A nanobody against Immunity protein 53

The target is Immunity protein 53 from Bacteroidota, or possibly one domain of it: MNQGTEERLKEYSWHDCPVYSFKFDDNFSLDIDYILEWKLEKGNSYKYLIAPASLEFIEVTALKINIETSFVNGFEIDRIEYSNGTWGIYLQEGKIEFKAKDFLQKIRKDPIWKTNQFLSEIERN

The starting nanobody is: QVQLVESGGALVQPGGSLRLSCAASGFLVSSVSTRWYRQAPGKEREWVAGMRAIGGSTSYEDSVKGRFTISRDDARNTVYLQMNSLKPEDTAVYYCNVRLGEEYWGQGTQVTVSS

The predicted pose of the binder on its target:
């Protein structure tokens, strides 16, 4: 069943998702901790439902990466924008822009509840 | 309920220093990414500095690098922006920001840099 890209995008919110790697293979993909839910607990705390995910972009062309930083750990997605086949992944340290036919996100492990917005290495693998 | 309250804004001469505070309630500042934005009159709100949840790493807009430092005090659940070598162009209302499924802002604190 073919689903429209813009319609499926409405189901996702990538803000503050940690990024661990960019992969250049058959597709362009990101290894992320995807935050599925933000849950207010009794009074003054939040829990986060998180799963390790591969965010893949299909038939990527015109890829431009503009990132400048004094560190290489702790990257997080600010937002992902899409308009008519053109994609922008925005970080506070820069941006990645490209054309792609579609995207697909694959959850690699069952989500778990955490008290912070990231997974440990054991939890990711 | 999530609440952010900025304070510490003041009138200061060029070259001066200020420390802004963002007191948070309803979530732990240590568990989320936190950000400072500013908005000068007639301009759009712009990002200034961020502190990441993972690794606690920090990043800064080019014009403030080396002059501003974001930090936090987990015991007080407060985020800070230390501003040194202030310039007239730093004049703005400063806001702290978090995202917890939805976007949350404080009321802002006014910083004015003039001779």
């Amino acid at each position: 069943m073919n689903q429209g890209t813009e319609e499926r995008l409405k189901e996702y919110s990538w803000h503050d998702c940690p990024v661990y790697s960019f992969k250049f293979d058959d597709n362009f993909s990101l290894d992320i901790d995807y935050i599925l839910e933000w849950k207010l607990e009794k009074g003054n705390s939040y829990k986060y439902l998180i799963a390790p995910a591969s965010l893949e972009f299909i038939e990527v062309t015109a890829l431009k990466i503009n990132i400048e930083t004094s560190f290489v750990n702790g990257f997080e997605i600010d937002r992902i924008e899409y308009s008519n086949g053109t994609w922008g992944i925005y970080l506070q340290e820069g941006k990645i822009e490209f054309k792609a036919k579609d995207f697909l996100q694959k959850i690699r492990k069952d989500p778990i509840w955490k008290t912070n917005q990231f997974l440990s290495e054991i939890e990711r693998n | 309920q999530v609440q952010l309250v900025e304070s510490g804004g003041a009138l200061v001469q060029p070259g001066g220093s200020l420390r802004l505070s963002c007191a948070a309630s309803g979530f732990l500042v240590s568990s989320v990414s936190t950000r400072w934005y500013r908005q000068a009159p007639g301009k759009e709100r712009e990002w200034v500095a961020g502190m990441r949840a993972i690794g606690g790493s920090t990043s800064y807009e080019d014009s403030v690098k080396g002059r501003f430092t974001i930090s936090r005090d987990d015991a007080r659940n407060t985020v800070y922006l230390q501003m040194n070598s202030l310039k007239p162009e730093d004049t703005a209302v400063y806001y702290c920001n978090v995202r917890l499924g939805e976007e949350y802002w404080g009321q802002g604190t006014q910083v004015t840099v003039s001779s």

Numbering runs sequentially along each chain, not by an antibody scheme. The target's site combines acidic residues (D16, E76, D78, E93), aromatics (Y20, W38, Y46, Y48, F71, F118) and polar loop residues such as Q92 and Q117, and all three of the binder's CDR loops reach it. Structures and binding effects here are model predictions, and experiments might show otherwise. Each round makes swaps in the working design, the best binder so far, and is judged against it.

The first round makes R35N in CDR1, where the arginine forms a salt bridge with target D16. Predicted affinity decreases sharply, and no reliable pose emerges. Asparagine is short and neutral, so it probably cannot replace the charge pairing.

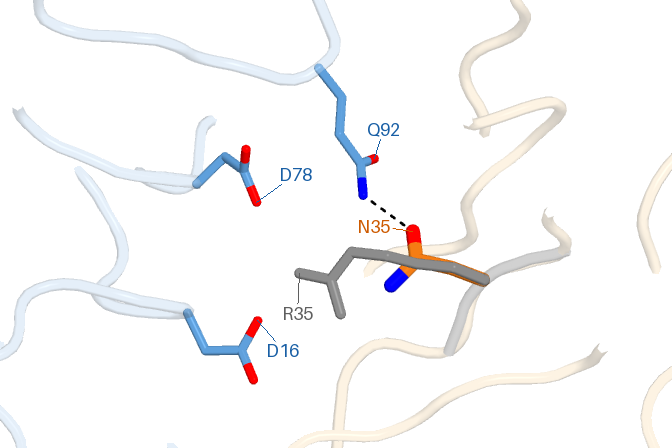
R35N near target D16, D78 and Q92, with the old side chain gray, the new one orange and target residues blue. Throughout, dashed lines are the polar contacts of just the one model drawn; the discussion ignores those that don't recur across predictions.

Next comes S31T+S33N in CDR1. Binder S31 hydrogen-bonds to target Y48, rests on N116 and pairs backbones with Q117, while binder S33 hydrogen-bonds to target E76. The swaps lower predicted affinity, and the placement becomes uncertain. Either larger side chain might crowd a close polar fit.

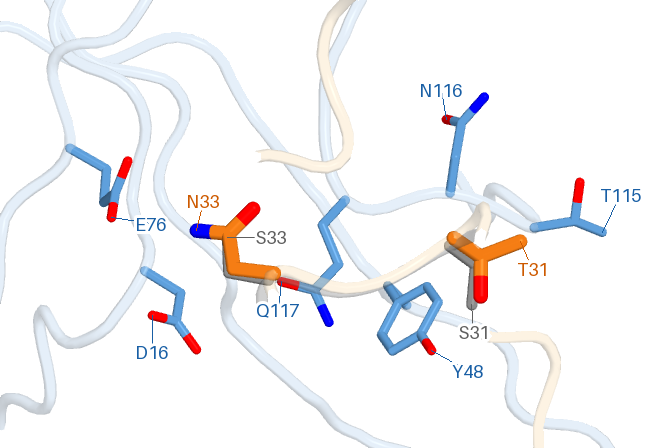
S31T+S33N near target Y48, E76, N116 and Q117.

I54R replaces a CDR2 isoleucine lying against target Y20, G74 and F118. The computed result is tighter binding. Arginine keeps the Y20 and F118 contacts, although binder W47 loses its hydrogen bond to target Q92. A long, cationic side chain may suit aromatic rings on an acidic surface. The swap joins the working design.

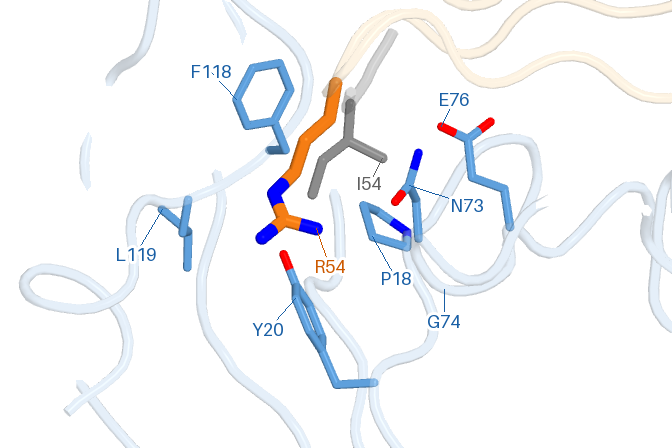
I54R near target Y20, G74 and F118.

V32T+R54I restores that isoleucine and alters a CDR1 valine touching target Q117. This variant probably binds about as strongly. I54 touches only target F118, while T32 hydrogen-bonds to target Y48 as binder S31 lets go of it, and binder S33 gains a backbone bond to target Q117. These gains may offset the arginine's loss. Neither swap is kept.

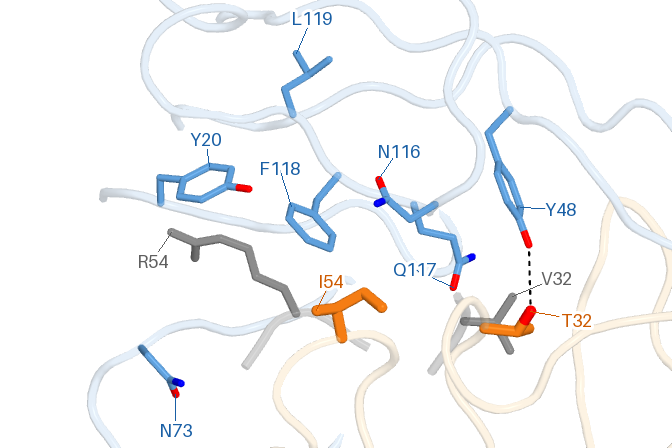
V32T+R54I near target Y20, Y48, Q117 and F118.

R52N+G55L changes two CDR2 residues. The arginine contacts target E76 and hydrogen-bonds to the G74 backbone, while the glycine has no steady partner. Predicted affinity increases greatly. N52 preserves those interactions and adds hydrogen bonds to target Q92 and E93, and L55 settles against target N73 and G74. Binder W47 regains its bond to target Q92, and binder R54 makes a backbone bond to target E76. Added surface and better polar pairing could both contribute, and both swaps go forward.

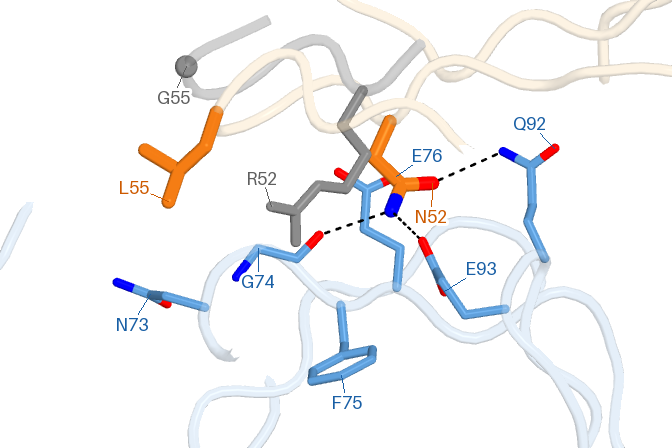
R52N+G55L near target N73, G74, E76, Q92 and E93.

G26A+N52K replaces that asparagine, with its bonds to target G74, Q92 and E93, and a CDR1 glycine that only grazes target L40 and N44 through Y46. The pair raises predicted affinity. A26 rests on target N44 and pairs backbones with Y46. K52 gives up G74 but keeps the Q92 bond and forms a salt bridge with E93. The new contacts seem to outweigh hydrogen bonds lost at binder W47, R54 and S57. Both swaps are kept, and neither can be credited alone.

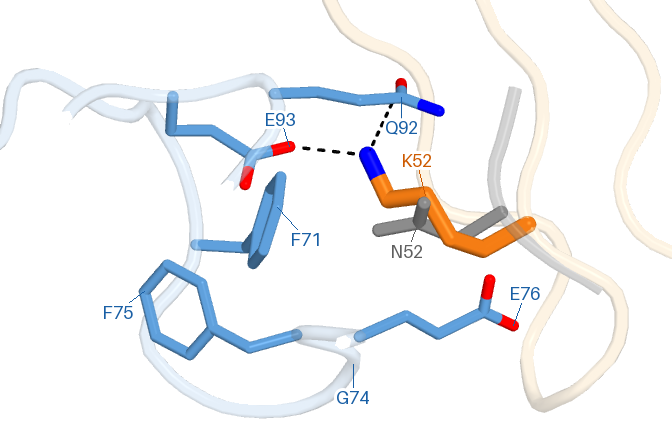
N52K near target E76, Q92 and E93.

K52R exchanges the lysine engaging target E76, Q92 and E93 for another positive residue. Computed binding is weaker. The E93 salt bridge survives, but the Q92 hydrogen bond goes, as does a salt bridge that binder R35 has acquired with target D78. Lysine's compact tip apparently fits better in this setting, and it stays.

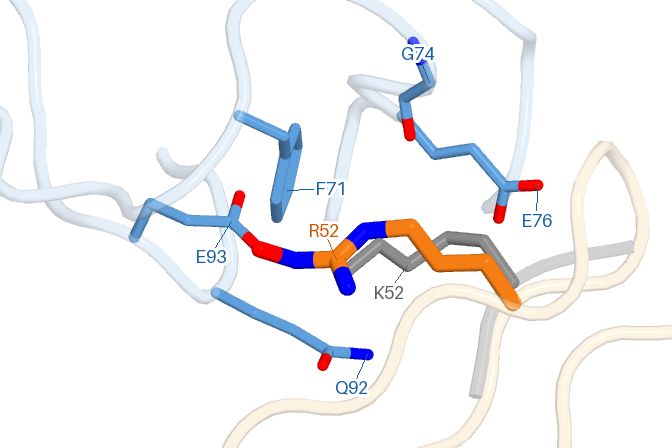
K52R near target E76, Q92 and E93.

R35S removes the arginine now bridging target D16 and D78. The variant probably binds far less strongly, and it has no dependable pose. As with asparagine, a short neutral group presumably leaves those acids without their partner.

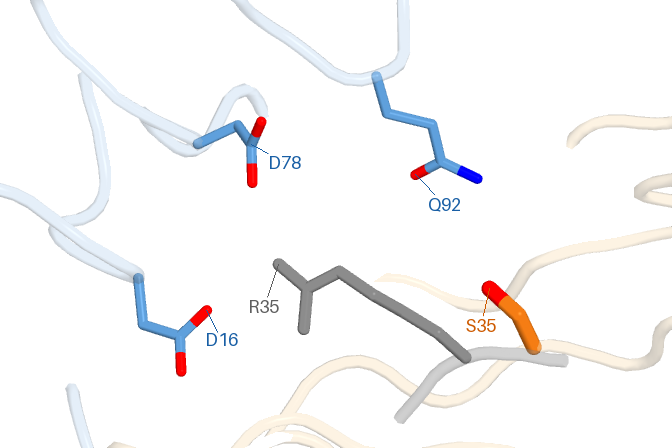
R35S near target D16, D78 and Q92.

S31I+S57A replaces two serines. Binder S31 now bonds to the backbone at target T115 and Q117, and S57, in CDR2, touches target F71 and bonds to the G74 backbone. Predicted affinity decreases steeply, leaving the pose unresolved. Both hydroxyls disappear, and position 31 again gains a branched side chain, so lost bonds or crowding could be responsible.

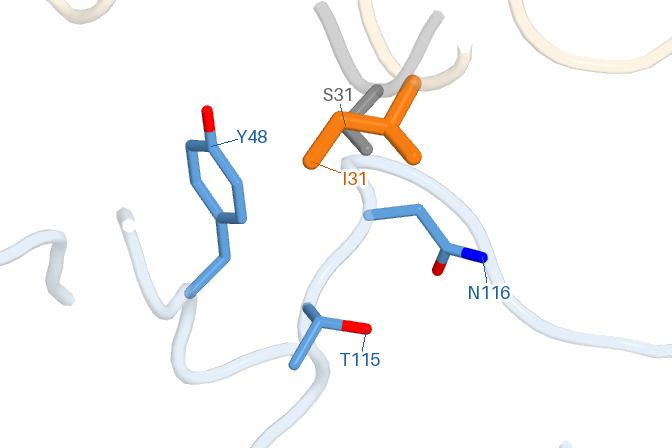
S31I near target Y48, T115 and N116.

G101L enlarges a CDR3 glycine that skims target H15 and W38. It leaves predicted affinity essentially unchanged. Leucine only brushes target W38 and Y46, apparently burying little useful surface, and is not adopted.

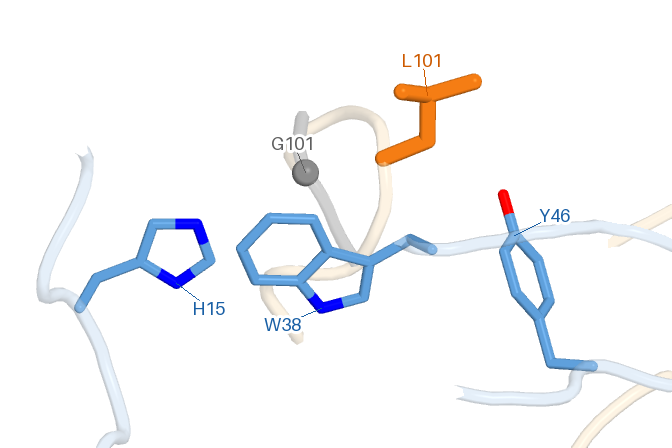
G101L near target H15, W38 and Y46.

T58A trims a CDR2 threonine in marginal contact with target F71 and E93. Computed binding is about the same. Alanine remains at the fringe of F71, suggesting that this side chain contributes little. The working design keeps threonine.

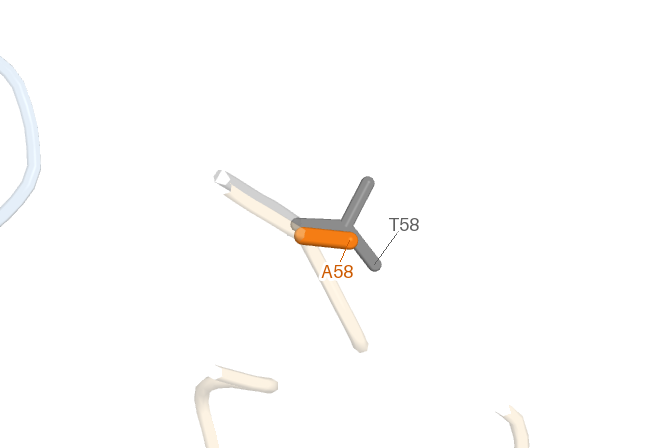
T58A, with no target residue close enough to draw.

R54I is now tried alone, replacing an arginine that lies on target Y20 and F118 and hydrogen-bonds to N73. The variant probably binds much less strongly. Isoleucine touches target N116 instead. Despite new bonds from binder K52 and S59, binder S31 loses its bonds to target T115 and Q117, and K52 its bond to target Q92. Arginine may help position the whole binder. The earlier, neutral reversal included V32T and had different CDR2 neighbours, which may explain the contrast.

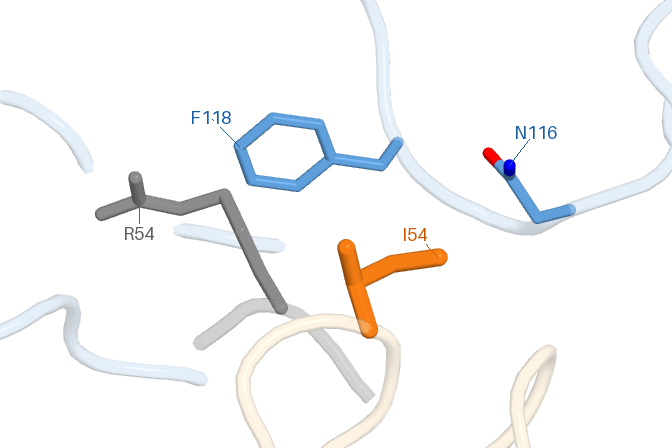
R54I near target N116 and F118, with the old binder laid onto the new pose.

T58F+S59H changes the peripheral threonine and the adjacent serine, which touches and hydrogen-bonds to target E93. Predicted affinity decreases greatly. F58 finds no steady contact, while H59 keeps the E93 bond and reaches target F71. Binder S31, K52 and A53 lose bonds to target T115, Q92 and E76, respectively, suggesting that the added bulk shifts the interface.

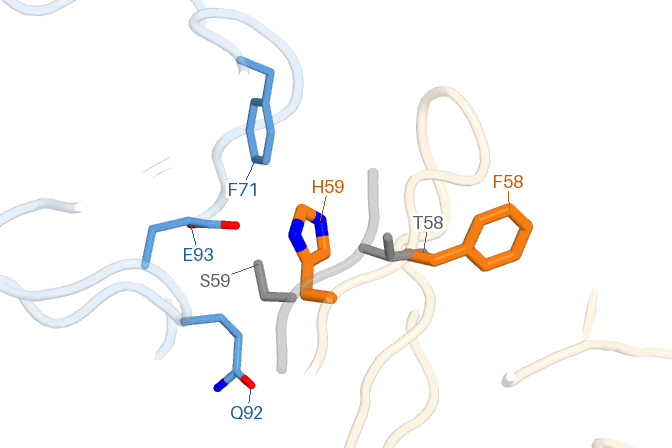
T58F+S59H near target F71, Q92 and E93.

S59D alters only the serine bonded to target E93. It lowers predicted affinity by a wide margin. Aspartate puts a negative charge beside that glutamate, and repulsion is the likely cause. Other contacts rearrange too, including loss of the salt bridge from binder R35 to target D78.

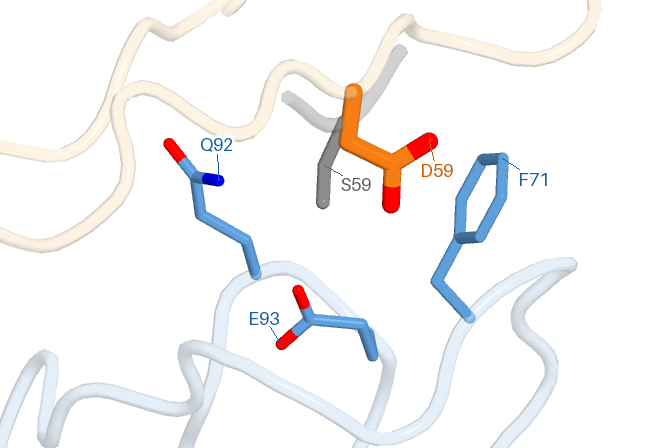
S59D near target F71, Q92 and E93.

G50Q+S59H replaces the same serine and a CDR2 glycine that hardly reaches target Q92. Computed binding is much weaker. Q50 hydrogen-bonds to target Q92, and H59 contacts F71 and bonds to E93. However, binder K52 loses its bond to target Q92, R35 its bridge to target D78, and S57 its contact with target F71. The larger residues seem to gain contacts at their neighbours' expense.

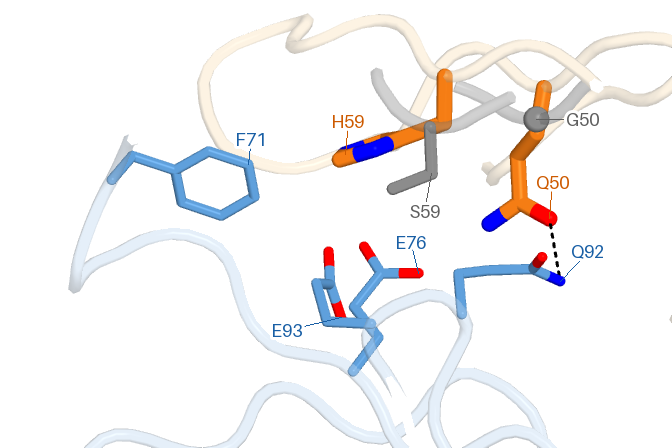
G50Q+S59H near target F71, Q92 and E93.

S33R+S59G replaces the serines bonded to target E76 and E93. The variant probably binds far less strongly. R33 forms salt bridges with target D16 and D78 and bonds to Q92, but both serine bonds vanish, along with binder K52's bond to Q92. The new arginine may be redundant, since binder R35 and R99 already serve those aspartates, though G59 could equally explain the loss.

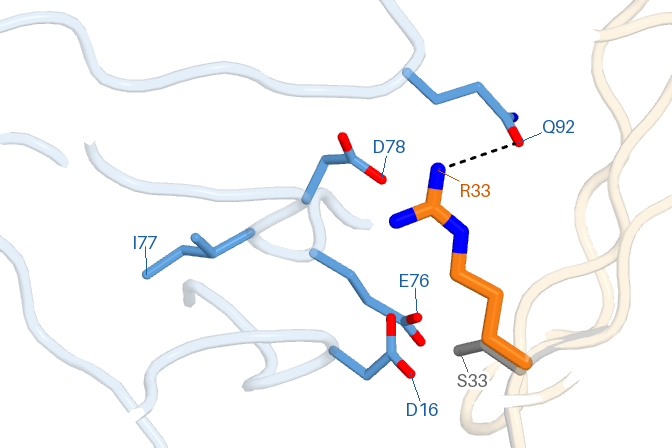
S33R near target D16, E76, D78 and Q92.

R99K changes a CDR3 arginine that rests on target H15, bridges D16 and D78, and bonds to the D78 backbone. Predicted affinity decreases sharply. Lysine retains H15 and the D78 salt bridge and gains a backbone bond to target Q117, but loses D16 and the D78 backbone bond. Binder R35 also releases target D78. Arginine's broad guanidinium group probably sustains a network that a single amine cannot.

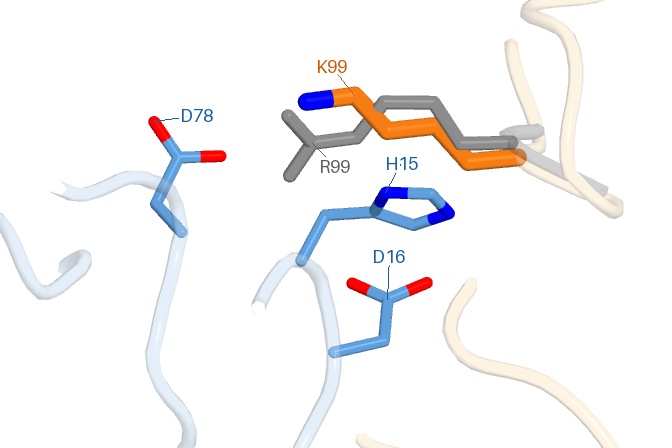
R99K near target H15, D16 and D78.

R54I+G101P replaces the arginine on target Y20, N73 and F118 and the glycine near target H15 and W38. The pair greatly lowers predicted affinity, and no trustworthy pose results. R54I alone is already costly in this design, so any harm from proline's rigidity cannot be separated out.

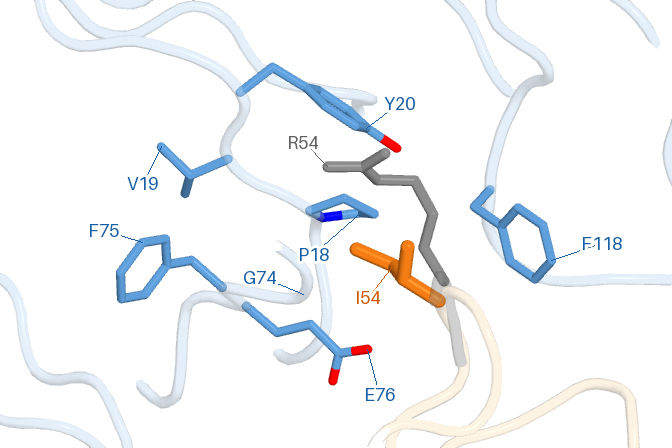
R54I near target Y20, G74 and F118.

The best design overall carries G26A+R52K+I54R+G55L. It has a confidently modelled interface and is predicted to bind far more strongly than the starting nanobody.

Its sequence is: QVQLVESGGALVQPGGSLRLSCAASAFLVSSVSTRWYRQAPGKEREWVAGMKARLGSTSYEDSVKGRFTISRDDARNTVYLQMNSLKPEDTAVYYCNVRLGEEYWGQGTQVTVSS

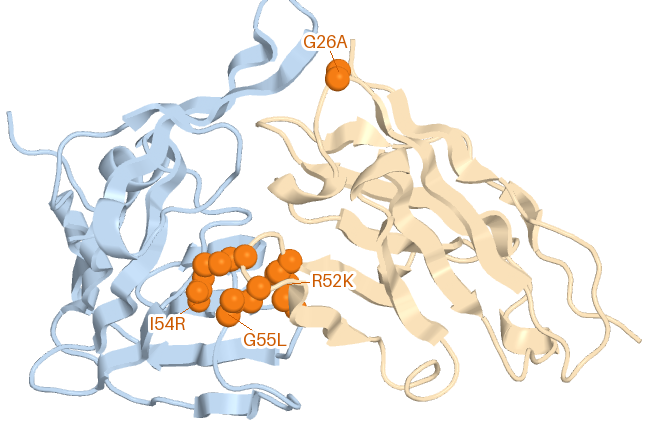
The final complex, with the target pale blue, the binder pale orange and side chains that differ from the start as orange spheres.

Against this target, the predictions favor positive side chains matched in shape to their sites. Binder positions 35 and 99 call for arginine facing target D16 and D78. Position 52 favors lysine over arginine beside target Q92 and E93, and position 54 favors arginine against target Y20 and F118. Serines at binder 31, 33, 57 and 59 supply close hydrogen bonds, although only 59 is tested alone. Binder A26 and L55 add contact at target N44 and N73, each arriving in a favorable pair of swaps. Binder V2, F27, V32 and L100 cover the target's aromatic patch of W38, Y46 and Y48, while alanine at 58 or leucine at 101 makes little difference.

The predictions argue against short neutral residues at binder 35, negative charge beside target E93, and extra bulk around the interface serines. They also caution against treating lysine and arginine as interchangeable, or valuing a new contact without checking which existing ones it displaces.